Biochemist: The target is a VanZ-like domain-containing protein from Sphingomonadaceae: MAPIIPYHLDIPREYHRLILWISDKTGLADNLLHIHSGLAIFVLTRLITRRPYSSFIPFLCVILAETCNEILDYLAYGWRPTDTYFDIANTLFWPLMISLAERVKPVSKRNNI

The starting minibinder is: SALAELLAAQLKETIKNAKEIRKLKEKIAKSGGKDTKELEEKLRKLKRKYKVQQVITGILLVLVVVTYINDNDDKKKKKKSSNN

Modelled complex:
Amino acid sequence: MAPIIPYHLDIPREYHRLILWISDKTGLADNLLHIHSGLAIFVLTRLITRRPYSSFIPFLCVILAETCNEILDYLAYGWRPTDTYFDIANTLFWPLMISLAERVKPVSKRNNI
Amino acid sequence: SALAELLAAQLKETIKNAKEIRKLKEKIAKSGGKDTKELEEKLRKLKRKYKVQQVITGILLVLVVVTYINDNDDKKKKKKSSNN
């Protein structure tokens, strides 16, 4: 696991040990990437389309990106159900929760026109 | 459109590299683990490149869809105005 040893990151030994353990069981870097990528697409799509989160349009865009990623993963690595499950959960959970919360208490308009 | 053409080109490259990953994995498996250190390093580099390609492809796909949504919104505003 030499390549996982921090490259000039000045990361404490405890963090390095945790990364090695998580890399053994799951892809922690992949989990964080999916969470951040999902939220980044979610926010950017909201801003660009100006569609509110309560319309679920930004959430559908996140689903599209995640579906594309899982198809490409299948093409390269074959079917890996556990990895696919965690990728979907990490990518879609918070965009879904935010969209549902906005559905209950929509923020769009404020009668601004 | 230019964005859709860019997506198609990027997707083609991404799929090409997916096939390279499969081929390299099969080559390592056929070697039975002997003298595979260089092949495994090449596979690791190719997997990192592929991950970047996956992200770019996903971003381009979303951009194509978002542009389509915005274009349709503009057309609806034009239609509504002309109906009045």
């Amino acid at each position: 696991m030499a390549p996982i040893i921090p490259y000039h990151l000045d990361i404490p030994r405890e963090y390095h040990r945790l990364i090695l353990w998580i890399s053994d069981k799951t892809g922690l870097a992949d989990n964080l990437l999916h969470i951040h990528s999902g939220l980044a697409i979610f926010v950017l799509t909201r801003l660009i389309t100006r569609r509110p989160y309560s319309s679920f349009i930004p959430f559908l865009c996140v689903i599209l990106a995640e579906t594309c990623n899982e198809i490409l993963d299948y093409l390269a690595y074959g079917w890996r159900p556990t990895d696919t499950y965690f990728d979907i959960a990490n990518t879609l959970f918070w965009p879904l929760m935010i969209s549902l919360a906005e559905r209950v208490k929509p923020v769009s308009k404020r009668n601004n026109i | 459109s230019a964005l859709a053409e860019l997506l198609a080109a990027q997707l083609k490259e991404t799929i090409k590299n997916a096939k390279e990953i499969r081929k390299l994995k099969e080559k390592i498996a056929k070697s039975g683990g002997k003298d595979t250190k260089e092949l495994e390093e090449k596979l690791r580099k190719l997997k990192r490149k592929y991950k970047v390609q996956q992200v770019i492809t996903g971003i381009l796909l979303v951009l194509v869809v978002v542009t389509y949504i915005n274009d349709n919104d503009d057309k609806k505003k034009k239609k509504k105005s002309s109906n009045n």

Structural biologist: All structures and binding effects here are computed predictions, not measurements.

Biochemist: What happens with binder edits I21→G and V62→I? I21 rests against target A76 and Y77, and V62 against target I41 and A65.

Structural biologist: Predicted binding is greatly reduced. No reliable pose emerges, but glycine plausibly costs both side-chain packing and helix stability.

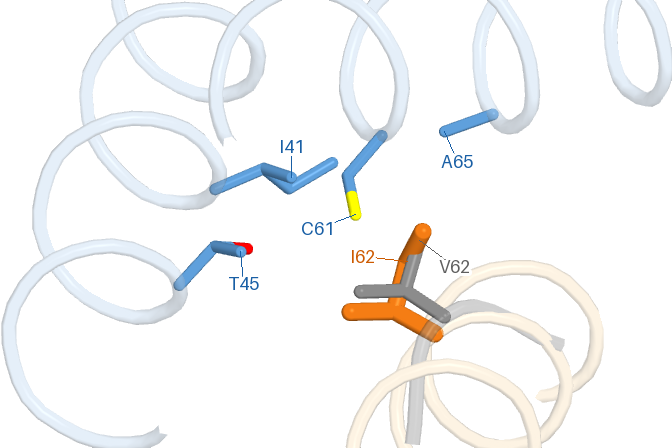
V62→I, with the old side chain gray, the new one orange, and target I41, T45, C61 and A65 blue. The close-ups each come from a single predicted structure, whose polar contacts are dashed; the text goes by what most predictions agree on, which may be fewer bonds.

Biochemist: What about I21→T with A18→I, where alanine contacts target L75 and A76?

Structural biologist: That variant underperforms badly in silico. I18 keeps alanine's partners, but T21 loses steady contact, suggesting that a small, polar residue suits this patch poorly.

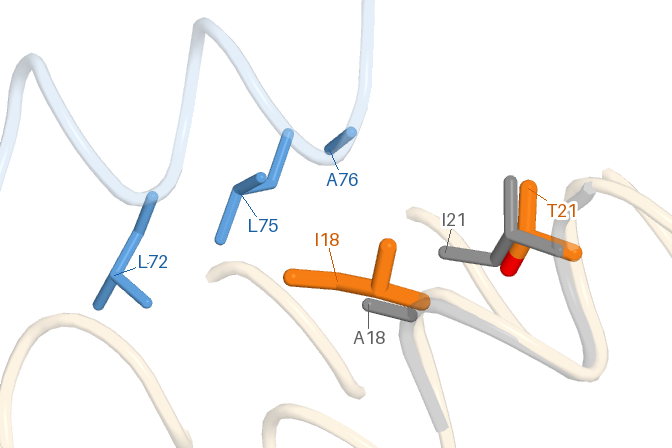
A18→I and I21→T, overlaid near target L72, L75 and A76.

Biochemist: And T14→L, T57→M and N70→L? Both threonines touch target L72, while N70 hydrogen-bonds to the backbone of target I48.

Structural biologist: Predicted binding is essentially unchanged, so the start remains the incumbent. L14 and M57 both meet target L72, M57 adds target C68, and L70 trades the hydrogen bond for packing.

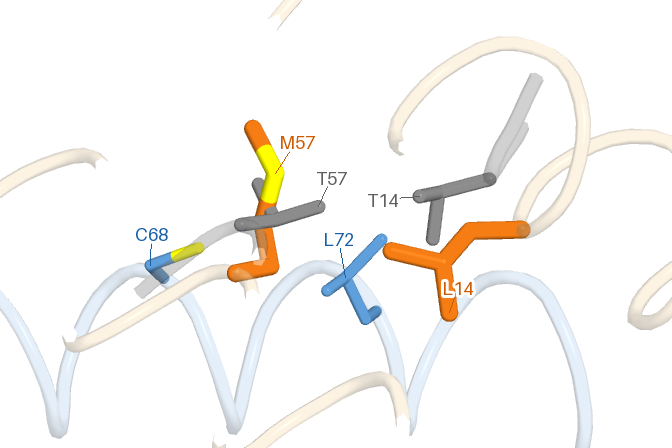
T57→M and T14→L beside target C68 and L72.

Biochemist: Suppose I21→T comes with K51→S, replacing a lysine that leans on target L33?

Structural biologist: Predicted affinity is lower. T21 retains target A76 and Y77 here, but S51 only grazes target D30 and L33, probably lacking lysine's reach.

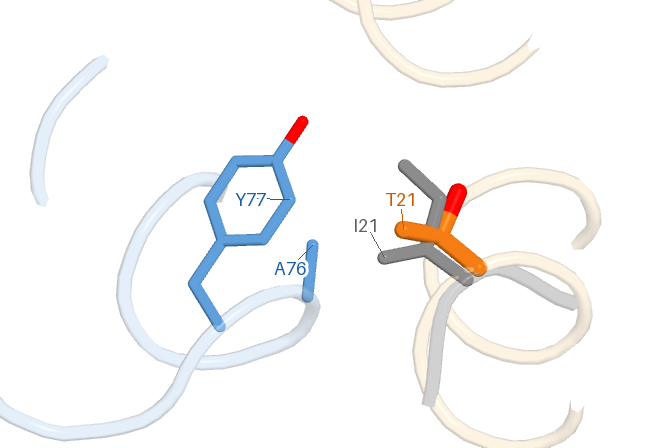
I21→T, overlaid beside target A76 and Y77.

Biochemist: How about L11→I, Q54→I and V62→I? L11 brushes target L72, while Q54 packs there and hydrogen-bonds to target N69 and D73.

Structural biologist: The set is expected to hurt. I62 spreads over target I41, C61, L64 and A65, but I11 has no steady partner, and I54 packs without hydrogen bonds. Losing those polar bonds may outweigh the added packing.

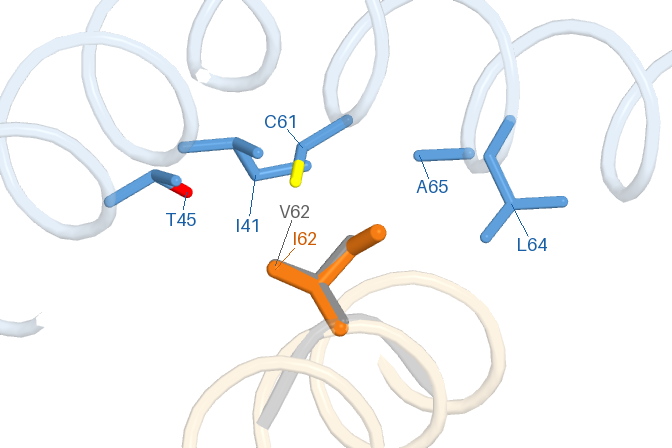
V62→I, overlaid among target I41, T45, C61, L64 and A65.

Biochemist: V66 sits against target T45, I48 and T49, and binder D73 forms a salt bridge with target R51. What do V66→Y and D73→Q do?

Structural biologist: They reduce predicted binding. The salt bridge disappears, Y66 misses target T45, and binder V62 leaves target I41. Either the lost charge or the bulky ring could be responsible.

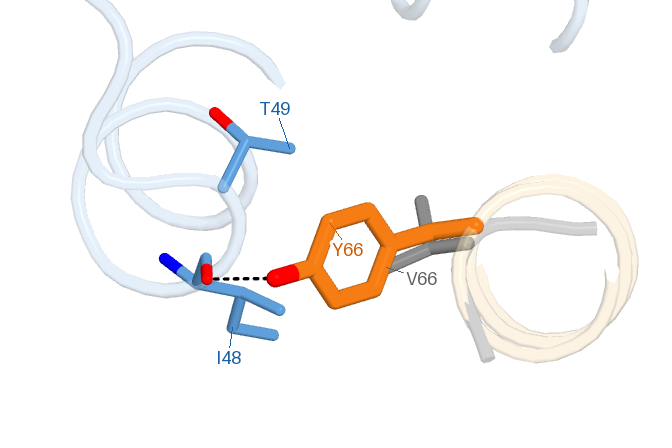
V66→Y, overlaid near target I48 and T49.

Biochemist: Take L11→M, T14→D, A18→L and Q54→F, whose original residues lie against the target's stretch from N69 to A76. What follows?

Structural biologist: Predicted affinity is far lower, with no trustworthy pose. Phenylalanine cannot make glutamine's side-chain hydrogen bonds, and aspartate may sit poorly beside target L72, but neither is isolated.

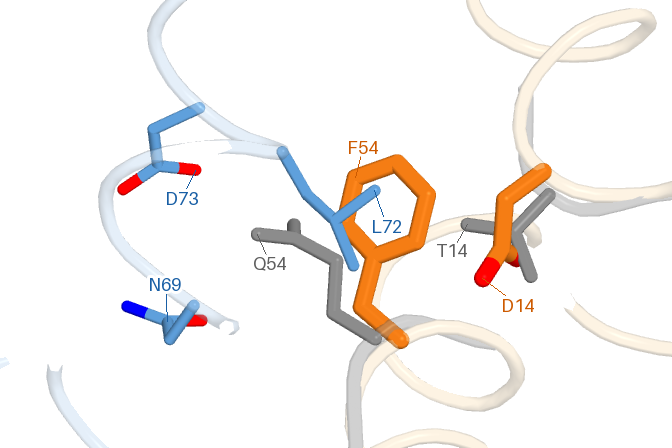
Q54→F and T14→D, laid onto the incumbent's pose near target N69, L72 and D73.

Biochemist: What of I15→H and I21→M? I15 skims target L72 and L75, near I21's partners, target A76 and Y77.

Structural biologist: The pair underperforms in silico. H15 makes no steady contact, and M21 keeps only target Y77. Isoleucine's branched shape may matter at 21, beyond hydrophobicity.

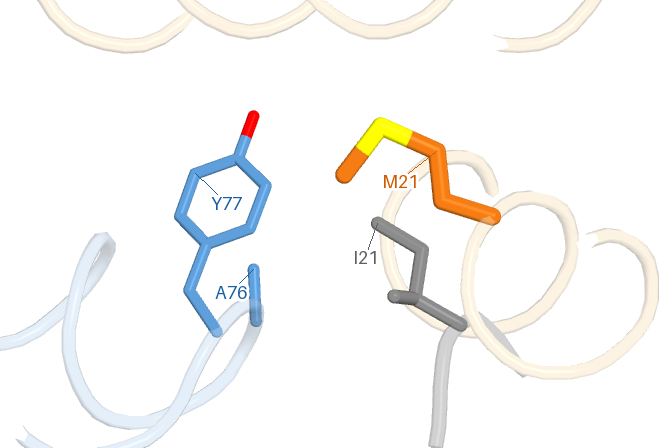
I21→M beside target A76 and Y77.

Biochemist: And A18→P, I21→A, G58→A and L61→M? The first two sites share target A76, G58 grazes target C68, and L61 contacts target L64 and C68.

Structural biologist: Predicted binding is sharply reduced, and the placement is too uncertain to read contacts. Proline probably disrupts the first helix, while alanine offers less surface at 21.

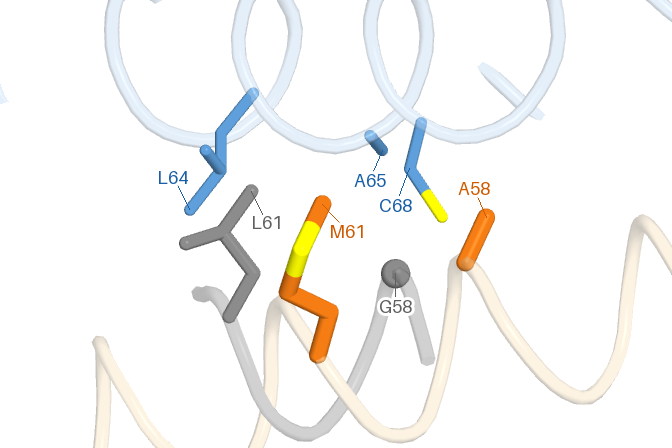
L61→M and G58→A near target L64, A65 and C68.

Biochemist: How do T14→V, I21→E and K25→L fare? T14 touches target L72, and K25 just reaches I21's partner, target Y77.

Structural biologist: They are expected to hurt considerably. V14 keeps its contact, while L25 has no steady one. E21 hydrogen-bonds to target Y77 but loses A76, and binder Y50 comes off that tyrosine. The new bond seemingly cannot replace nonpolar packing.

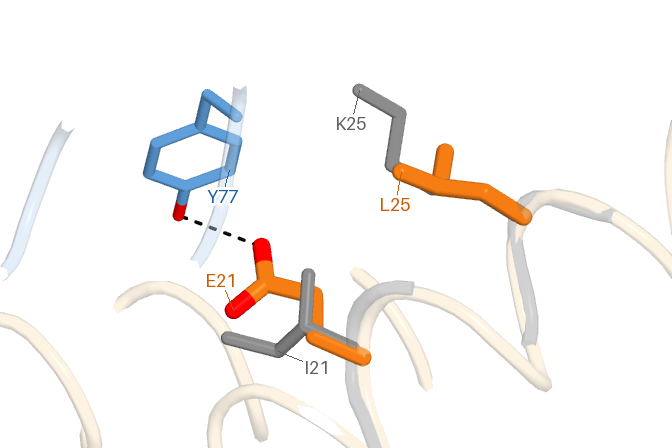
I21→E and K25→L, overlaid beside target Y77.

Biochemist: What about K47→E, Y50→F and S82→H? K47 touches target Y77. Y50 contacts target L72, A76 and Y77 and hydrogen-bonds to that leucine's backbone, while S82 has no steady partner.

Structural biologist: Predicted affinity is about level, so the incumbent stays. E47 hydrogen-bonds to target Y77, H82 remains unengaged, and F50 preserves the ring's packing, suggesting the hydroxyl is dispensable.

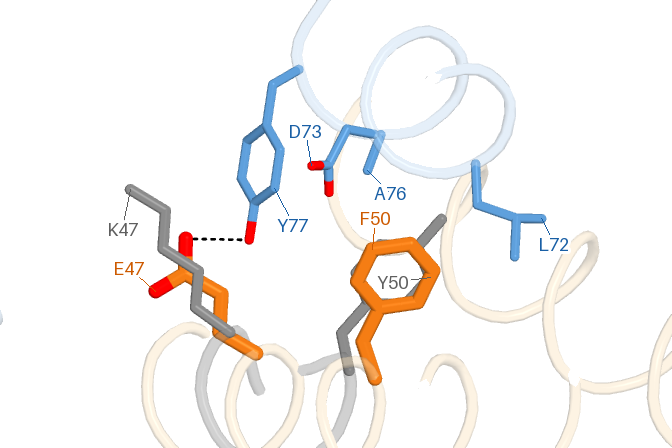
Y50→F and K47→E near target L72, D73, A76 and Y77.

Biochemist: And I15→Y with N70→R, changing the light touch on target L72 and L75 and the backbone bond to target I48?

Structural biologist: This variant outperforms the start in silico and becomes the incumbent. Y15 only brushes target L75, R70 lies against target I48, and binder V55 gains target L33. Arginine's long chain may pack usefully, though these contacts explain little.

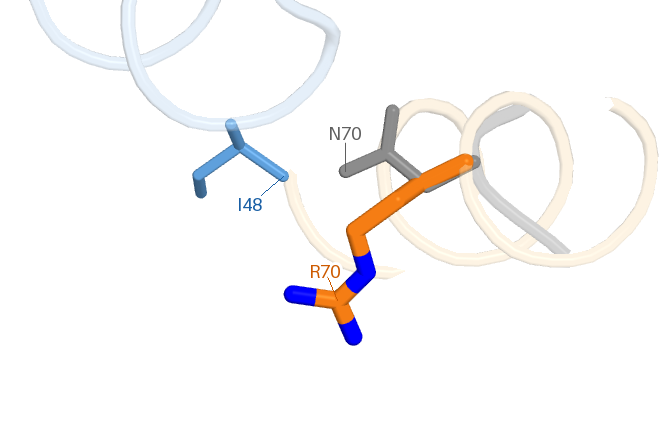
N70→R, overlaid beside target I48.

Biochemist: On that background, what do K25→R, K49→I, V52→I and V62→A do? K25 grazes target Y77, K49 and V52 lack steady partners, and V62 meets target I41, C61 and A65.

Structural biologist: Predicted binding is improved, and all four carry forward. R25 hydrogen-bonds to the backbone of target A76 and Y77, at a helix end where carbonyls are often available. I49 reaches target I19 and L20, I52 meets target I19 and I22, and A62 keeps only target I41. Covering another hydrophobic patch plausibly contributes, but no edit earns sole credit.

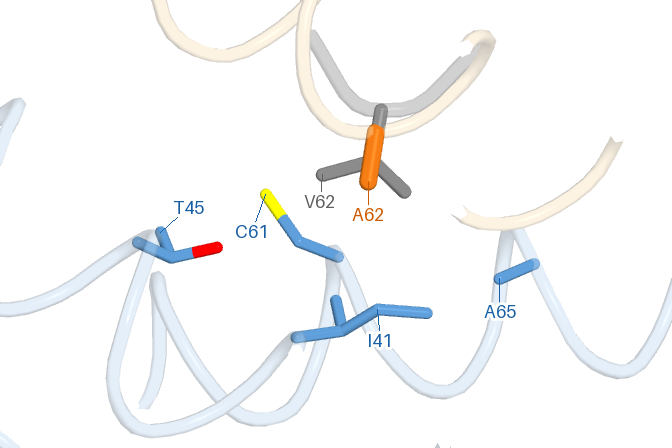
V62→A among target I41, T45, C61 and A65.

Biochemist: How about Q10→E, T14→F, A18→R and V55→D? In order, the old residues hydrogen-bond to target Y15, touch its L72, contact its L75 and A76, and skim its S37.

Structural biologist: Predicted affinity is much lower. Those partners persist, and R18 and D55 add hydrogen bonds to target L75's backbone and H34, respectively. However, binder I21 and R22 lose target A76, and R22 loses its bond to target L75. Crowding at 18 or burying charge at 55 may be the cost.

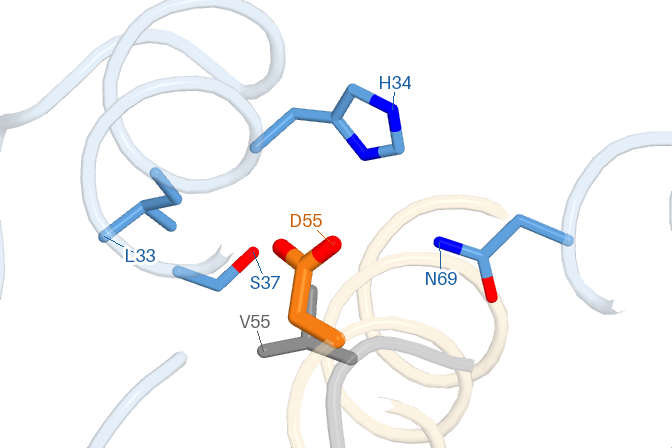
V55→D near target L33, H34, S37 and N69.

Biochemist: What about K42→E, Y50→F and V66→A? K42 has no steady contact, Y50 sits on target L72, A76 and Y77, and V66 on target T45, I48 and T49.

Structural biologist: Together they are expected to help, giving a new incumbent. E42 stays unengaged, F50 keeps the packing without the hydrogen bond, and A66 retains target T45 and I48. Since Y50→F also appears in a neutral variant, a better fit for the small alanine is possible, but the contacts don't settle it.

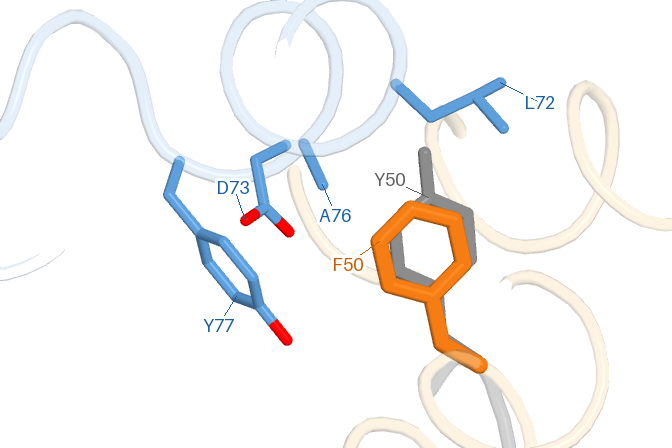
Y50→F beside target L72, D73, A76 and Y77.

Biochemist: And binder Y15→I, K37→P, I52→V and Q54→K? Y15 now rests on target L75, K37 lacks a steady partner, I52 contacts target I19, I22 and S23, and Q54 hydrogen-bonds to target N69 and D73.

Structural biologist: Predicted binding is about the same, so these edits are dropped. I15 grazes target L72 and L75, P37 stays unengaged, and V52 keeps the same partners. K54 forms a salt bridge with target D73, perhaps compensating for glutamine's lost bonds.

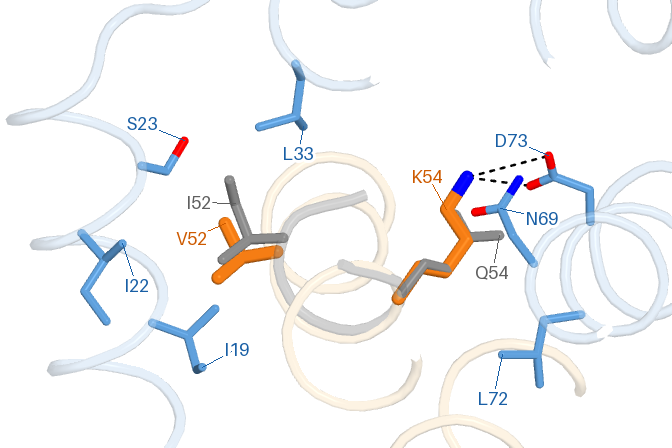
Q54→K and I52→V with target residues including I19, I22, N69 and D73.

Biochemist: Which design comes out best overall?

Structural biologist: The incumbent carrying I15→Y, K25→R, K42→E, K49→I, Y50→F, V52→I, V62→A, V66→A and N70→R. It far outperforms the start in silico, with a confidently modelled interface: SALAELLAAQLKETYKNAKEIRKLREKIAKSGGKDTKELEEELRKLKRIFKIQQVITGILLALVVATYIRDNDDKKKKKKSSNN

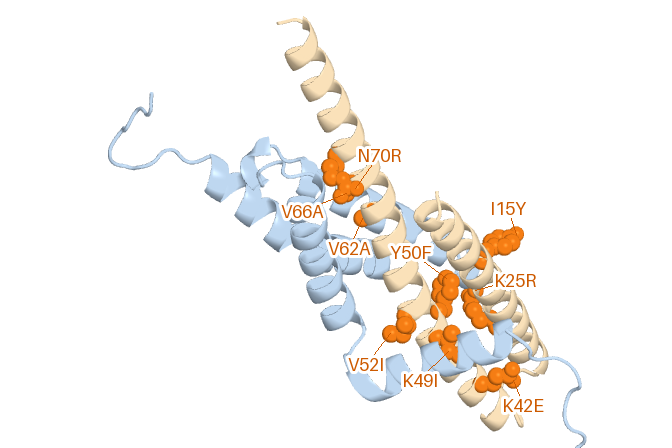
The final complex, with the target pale blue, the binder pale orange and side chains that differ from the start as orange spheres.

Biochemist: So what does this target want from a binder?

Structural biologist: With the caveat that every edit comes in a group, the predictions favor nonpolar cover over target L72, L75, A76 and Y77, supplied by a small A18, a branched I21 and an aromatic ring at 50. Binder R22 and R25 hydrogen-bond to the adjoining backbone. Branched hydrophobic residues at binder 49 and 52 suit the patch around target I19, while 54 is best as a polar partner for target D73, either glutamine or lysine.

Further along, the predictions favor alanines at binder 62 and 66 against target I41, T45 and I48, arginine at 70, and an acid at 73 facing target R51. They disfavor variants that replace binder I21, put bulk or proline at 18, make 54 hydrophobic, or enlarge 62 or 66.